Mutating a minibinder against a DUF3291 domain-containing protein

The target was a DUF3291 domain-containing protein from Alphaproteobacteria.

Target sequence: MIMGPEWENAHAIVQMQEGVQEFDWIHALLHWIEADMGNADYWYRRAGKKRATPSVSAEWTHIATALSGETRH

Starting binder sequence: MSPEEELEALVEAFIDIAVEYARSGPSGDRRRLERALLEARDRVVGMGVSSIREIKVMFLIYIRDEDGMDDESERALRRAIRALLA

Predicted structure:
């Protein structure tokens, strides 16, 4: 589900962090949420990731699980 | 209470509010819950959490499928927030 100003702010922020795998991965999901599959596929490729699940909801859980394995720096 | 224990307590309080917000529907108390969420976030950020980590967490809270928060998704959200902020 897309929240208007929040989506726009999130999109602007991930654009500022291009080339960081985590943000490129989240960027891909953001375009999937808006049903822009061409851009979603582009950002998946840039992140070195593939769609792992059949839905946005399941993919969100997949990404959140992966982020929980990060160590703090 | 040590600063580390204070941060952990603030993070756990934030997590509880984030889950309540993420489970809320469009017709619920979303505006009130969002206000509580942002206040809790500000307390955690006040302990010195980086803005990049804050942004990742807020991103996860806002963009998930609001109708699809099941137990697995809740556990994933709790783990992710804890890993990123604590």
């Amino acid at each position: 589900m897309i929240m208007g100003p929040e989506w726009e702010n999130a999109h602007a922020i991930v654009q500022m962090q291009e080339g960081v795998q985590e943000f490129d991965w989240i960027h891909a999901l953001l375009h999937w949420i808006e049903a822009d599959m061409g851009n979603a596929d582009y950002w998946y490729r840039r992140a070195g990731k593939k769609r792992a699940t059949p839905s946005v909801s399941a993919e969100w859980t997949h990404i959140a699980t992966a982020l929980s394995g990060e160590t703090r720096h | 209470m040590s600063p580390e224990e204070e941060l952990e307590a603030l993070v756990e309080a934030f997590i509880d509010i984030a889950v309540e917000y993420a489970r809320s529907g469009p017709s619920g108390d979303r505006r009130r819950l969002e206000r509580a969420l942002l206040e809790a976030r500000d307390r955690v950020v006040g302990m010195g959490v980086s803005s990049i980590r804050e942004i990742k967490v807020m991103f996860l809270i806002y963009i998930r499928d609001e109708d699809g928060m099941d137990d697995e998704s809740e556990r994933a959200l709790r783990r992710a927030i804890r890993a990123l902020l604590a």

All structures and outcomes here were computed rather than measured, with each mutation assessed by how the interface scored in a predicted complex.

The starting binder served as the first template, the design to be mutated until another outscored it. A86L scored about level with it. The backbone of A86, at the binder's C-terminus, had formed a hydrogen bond with target R72, whereas leucine made no consistent contact. That bond apparently mattered little, and the template kept its alanine.

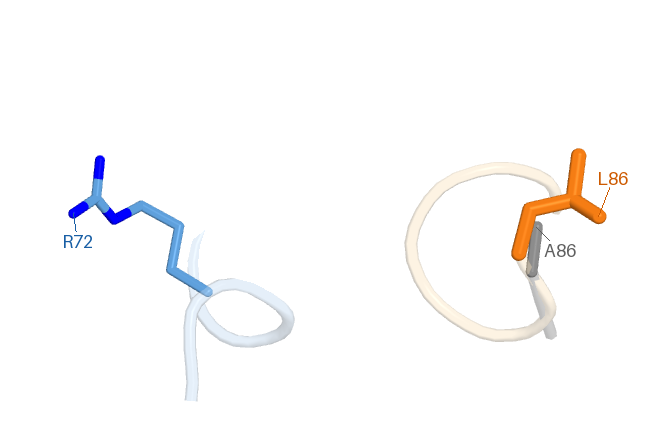
A86L is shown beside target R72, with the old side chain gray, the new one orange and the target blue. Here and below, any dashes link polar atoms that lie close in one sampled model; the text counts only contacts that most of the models share.

L60Y, in binder helix 3, scored below the template. Leucine had rested against target W60, A64 and L67, with a backbone hydrogen bond to W60. The tyrosine could not be placed reliably, so it is only an inference that its larger, polar-tipped ring fitted this nonpolar patch poorly. Leucine stayed.

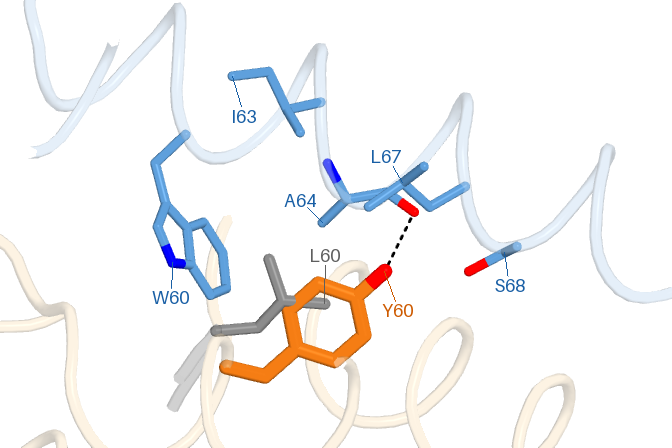
L60Y is shown with target W60, I63, A64, L67 and S68.

R53K, in the same helix, made no appreciable difference and was not adopted. Arginine had lain against target R72, while the lysine's position was uncertain. Both are long and positively charged, which may explain the tie.

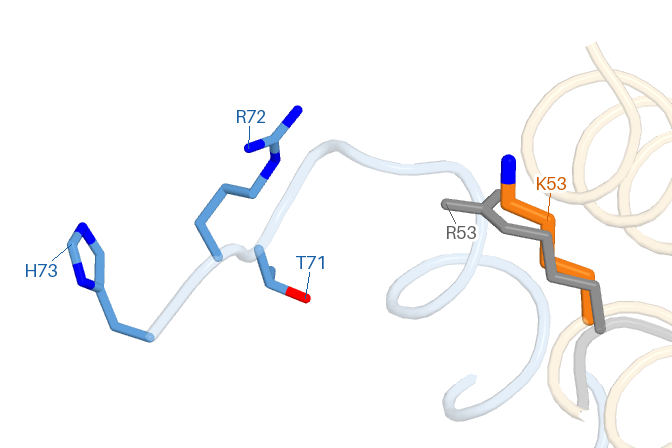
R53K appears near target T71, R72 and H73.

D65R reversed a charge in helix 3 and scored above the template. Aspartate had touched target S57, but arginine met target E6 and formed a salt bridge. The binder also shifted on the target. Its R30 and E66 gained contacts with target P5 and W7, respectively, while its I55 left target I13 and its E72 and S73 left target T61. The gain could have come from the new charge pair, the removal of aspartate or the altered seating. D65R was carried forward.

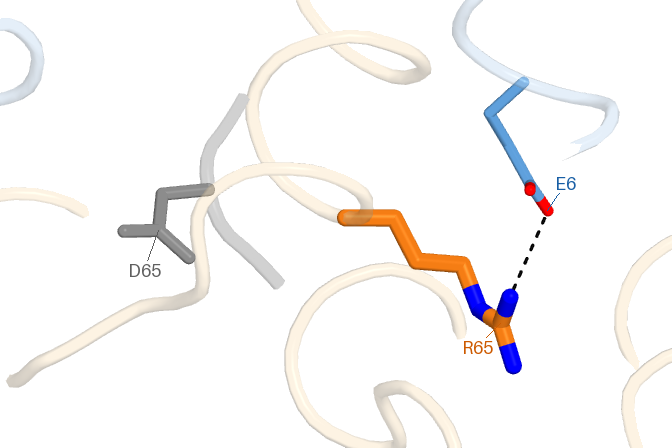
D65R is shown with target E6, with the old binder superimposed on the new pose.

Y62H/L84Q came in below this new template. In helix 3, tyrosine had contacted target E6 and N9, and histidine kept only E6. In helix 4, leucine had just grazed target L67 and S68, whereas glutamine hydrogen-bonded to target E70 and the L67 backbone. Binder Y21, R30 and R65 lost packing around target P5 and E6, although contacts formed elsewhere. New hydrogen bonds do not guarantee a gain, since polar groups must give up water to make them. The drop could not be assigned to either mutation, and neither was kept.

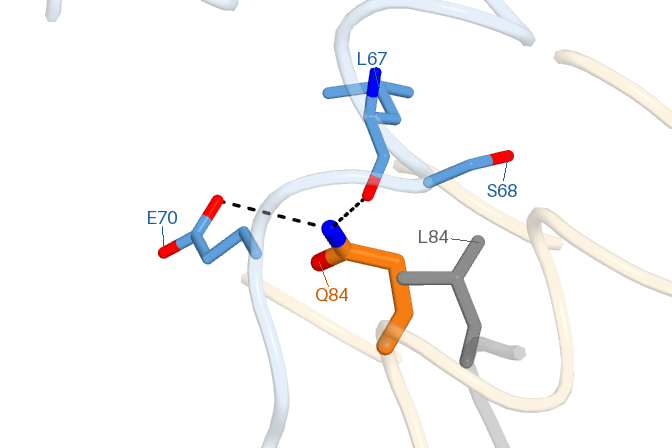
L84Q is drawn with target L67, S68 and E70.

With F59A, in the middle of helix 3, the design scored far above the template. Phenylalanine had pressed against target A10, V14, I26 and L30, while alanine touched only target I13. Nearby, binder I55 gained target I13 and Q17, and binder K56 settled against target E22, though binder L60 and I63 lost target A64 and I33, respectively. A plausible reading is that the ring had propped the helix away from the target, and a methyl group let its neighbours fit better. A well-connected side chain can still be too large for its site. F59A joined D65R in the template.

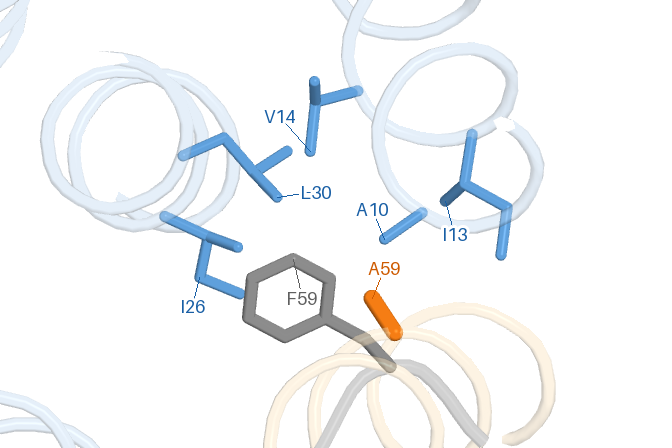
F59A is shown among target A10, I13, V14, I26 and L30.

R64V/R65Y fell far below the template and was discarded. Binder R64 had leaned on target W60, and R65 had paired with target E6. Neither replacement had a dependable modelled position, so the contacts could not explain the fall. The pair removed positive charge and introduced valine, which tends to suit helices poorly, but this design did not separate those effects.

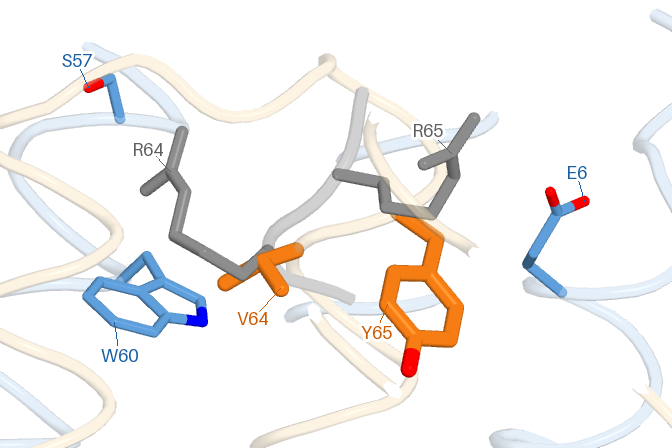
R64V/R65Y is shown with target E6, S57 and W60.

R65P scored on a par with the template. Proline gave up the salt bridge to target E6 and lay against target S57 and W60 instead. Binder A59, L60 and Y62 picked up target I26, A64 and A10, respectively, while other contacts, including that of binder R64 with target W60, disappeared. The salt bridge was therefore replaceable in this setting, perhaps because new packing compensated. Arginine remained in the template.

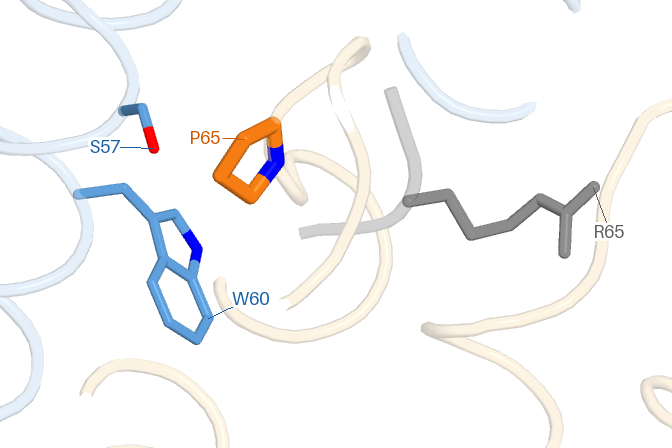
R65P is shown with target S57 and W60, with the old binder overlaid on the new pose.

A76Q/A80Y enlarged two side chains in helix 4 and scored far below the template. A76 had only skimmed the target, and glutamine added a hydrogen bond to target T61. A80 had made a backbone hydrogen bond to target S68, whereas tyrosine rested on target A64. Farther away, binder Y21 lost its packing against target E6. These changes did not clearly account for so large a drop, though this face of helix 4 may have had little room for bulk. Both alanines were retained.

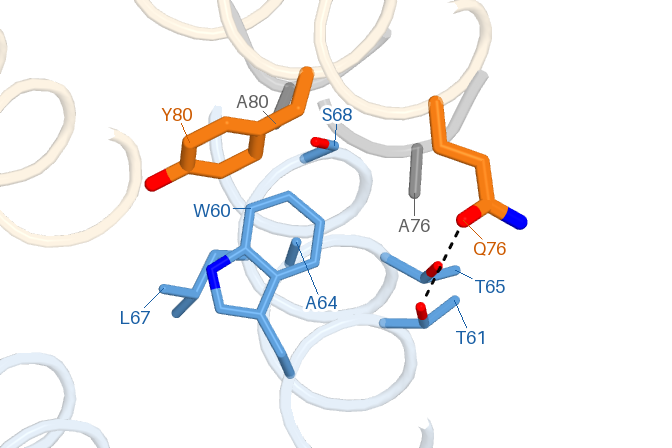
A76Q/A80Y is drawn opposite target W60, T61, A64, T65, L67 and S68.

Y62V put the design far below the template. Tyrosine had spanned target E6, N9 and I13, and the prediction left the valine's placement unresolved. A short, branched side chain probably could not cover this partly polar surface as a flat ring could. Because the mutation stood alone, the loss could be traced to binder position 62, where tyrosine was kept.

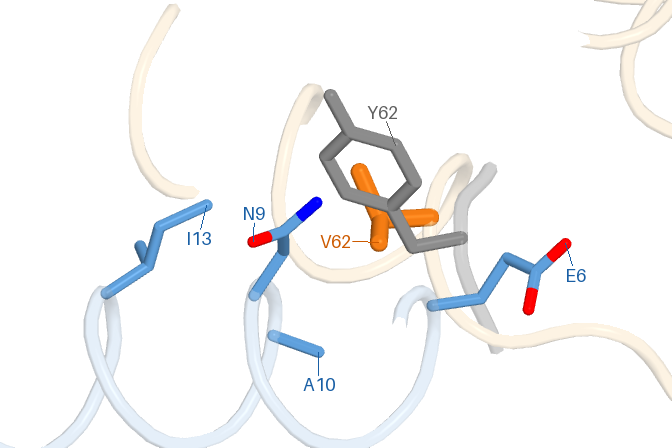
Y62V appears with target E6, N9, A10 and I13.

Y62H/I63A scored about the same as the template. Histidine held on to target E6 and N9 and touched A10 in place of I13. Isoleucine had contacted target A10, L30 and W60, which alanine scarcely reached. Binder K56 gained a salt bridge to target E70 and binder L60 regained target A64, while binder Y21 and R65 lost contacts with target E6. Set beside Y62V, this suggested that a polar ring could stand in for tyrosine in some settings, although the earlier histidine design, with a different partner mutation and template, had scored lower. The pair was not carried forward.

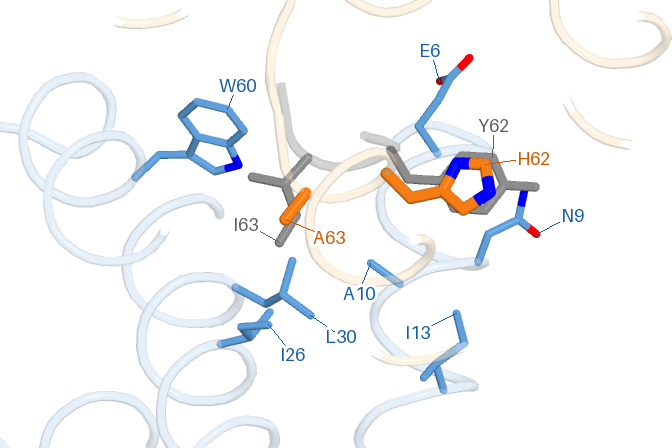
Y62H/I63A is shown with target E6, N9, A10, I13, I26, L30 and W60.

K56L/A59Q, both in helix 3, scored below the template and was set aside. Leucine preserved the lysine's packing against target E22 and F23 but lost target L67 and the salt bridge to E22. Glutamine extended beyond the alanine's contact with target I13 to reach A10, F23 and I26, and hydrogen-bonded to the A10 backbone. Meanwhile, binder I55 lost target I13 and Q17, the contacts it had gained with F59A. This fitted the idea that bulk at position 59 displaced its neighbours, but the missing salt bridge could equally have contributed.

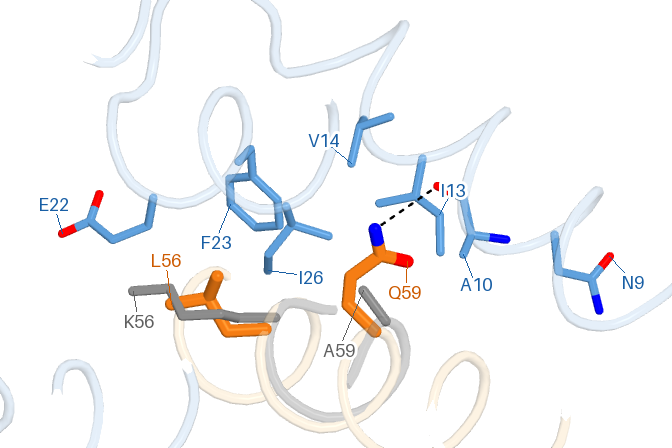
K56L/A59Q is drawn among target N9, A10, I13, V14, E22, F23 and I26.

For K56Q/S73W, the score was far below the template's. Glutamine lay against target E22, F23 and I26 but, being neutral, could not replace the lysine's salt bridge. In helix 4, serine had hardly met target W60 and T61, whereas tryptophan pressed on W60. The binder shifted, and its L60 exchanged target L67 for A64. Lost charge, added bulk or both may have been responsible, and the template was left unchanged.

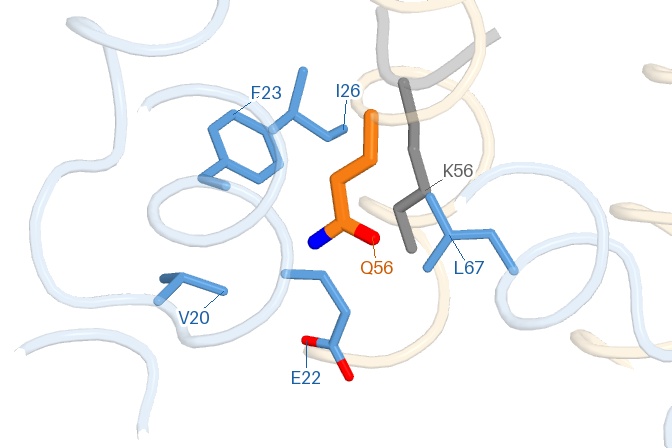
K56Q is shown with target V20, E22, F23, I26 and L67.

I55R/D67I, toward opposite ends of helix 3, scored above the template. Arginine contacted target I13, Q17 and F23 just as isoleucine had, a reminder that its long stem can pack like a nonpolar side chain. Aspartate at position 67 had only brushed target V56 and S57, while isoleucine sat against the hydrophobic target residues I33 and V56. Binder A59 and L60 gained target I26 and A64, respectively, and binder K56 lost target L67. The added nonpolar packing offered a likely explanation, but neither mutation was tested alone. Both entered the template.

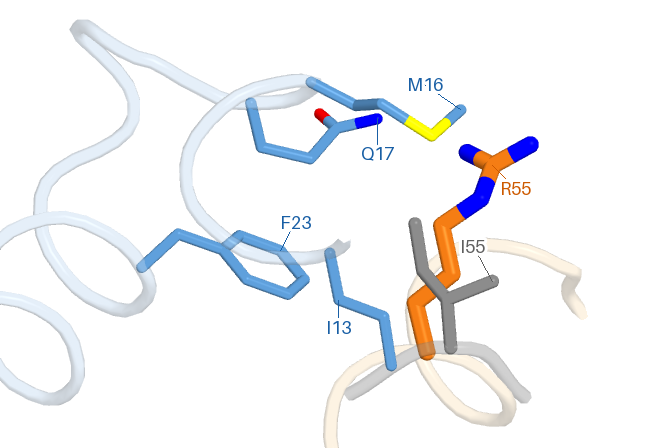
I55R is shown beside target I13, M16, Q17 and F23.

R30V, in helix 2, left the score essentially unchanged. Arginine had touched target P5 and formed a salt bridge with target E6, which valine only just approached. Binder Y21 lost packing there too, but binder E34 was no longer close to the like charge of E6. Relief of that repulsion may have offset the losses. The template retained R30.

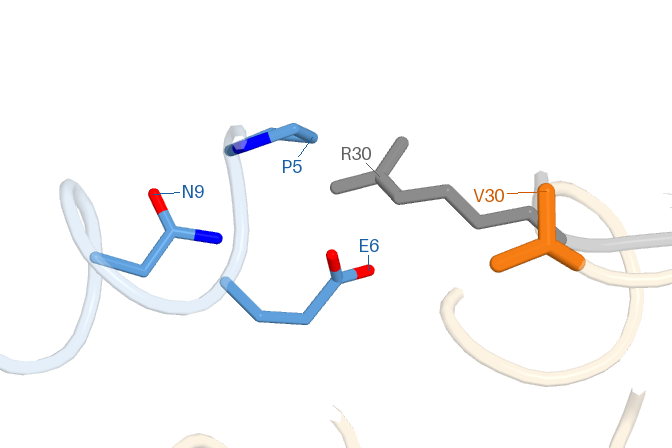
R30V appears with target P5, E6 and N9.

R64L roughly matched the template and was not taken up. Arginine had hydrogen-bonded to target S57 and lain against target W60, and leucine kept only the W60 contact. Binder E72 and S73 gained target T61 and W60, respectively, and binder K56 paired with target E70. The bond to S57 thus seemed dispensable.

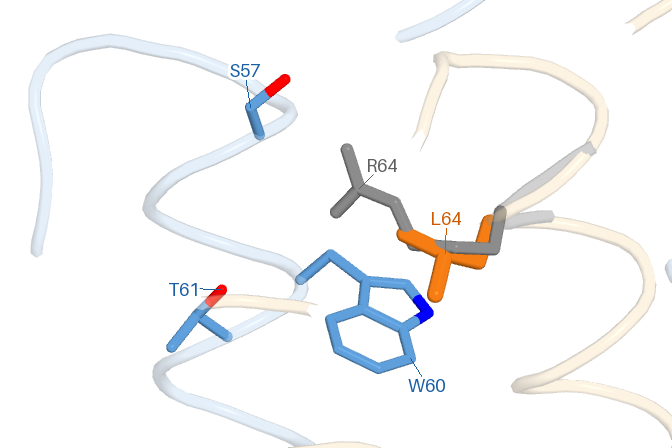
R64L is drawn with target S57, W60 and T61.

R64D also scored level with the template, despite reversing the charge. Aspartate likewise lost the bond to target S57 and kept contact with target W60, and binder E72 and S73 made the same new contacts. Position 64 evidently accepted positive, nonpolar and negative side chains. This hinted that R64V/R65Y had suffered from something other than the loss of R64, although the template had changed since then. Arginine stayed.

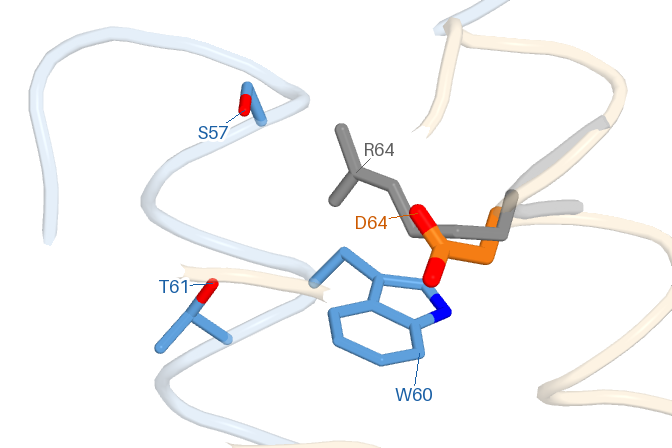
R64D is shown next to target S57, W60 and T61.

The best design overall carried I55R/F59A/D65R/D67I. It scored far above the starting binder, and its interface was predicted with confidence.

Final binder sequence: MSPEEELEALVEAFIDIAVEYARSGPSGDRRRLERALLEARDRVVGMGVSSIRERKVMALIYIRREIGMDDESERALRRAIRALLA

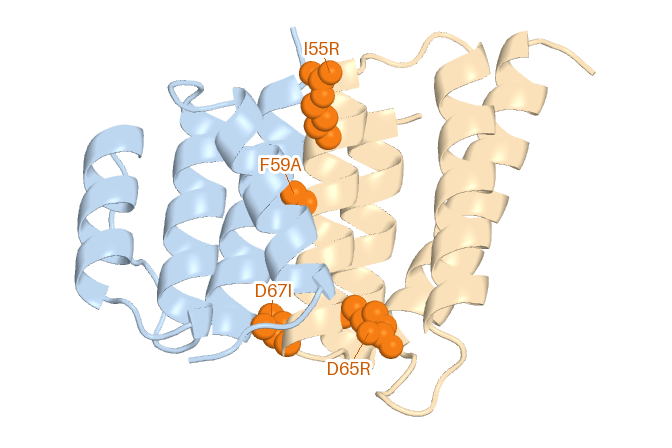
The whole final complex is shown with the target pale blue, the binder pale orange and the side chains of I55R/F59A/D65R/D67I as orange spheres.

For this target, the predictions favored an interface carried mainly by binder helix 3, with side chains sized to the available space. The clearest preference was for alanine over phenylalanine at binder position 59, facing target I13 and I26. They also favored leucine at 60 against target W60 and A64, and a ring such as tyrosine at 62 across target E6, N9 and I13. Arginine at 55, over target I13, Q17 and F23, was favored jointly with isoleucine at 67, against target I33 and V56.

Around that core, the top design set positive charges opposite the target's acidic residues, with binder K56 at E22 and binder R30 and R65 at E6. Lysine at 56 appeared worth keeping, though it was only ever replaced alongside another mutation. Position 65 did better with arginine than aspartate but also accepted proline, and positions 30, 53, 64 and 86 tolerated the single mutations tried. The predictions argued against bulk at 59, tyrosine at 60 and valine at 62. On the less direct evidence of paired mutations, they also argued against combining valine at 64 with tyrosine at 65, and against enlarging the small helix 4 residues at 73, 76 and 80.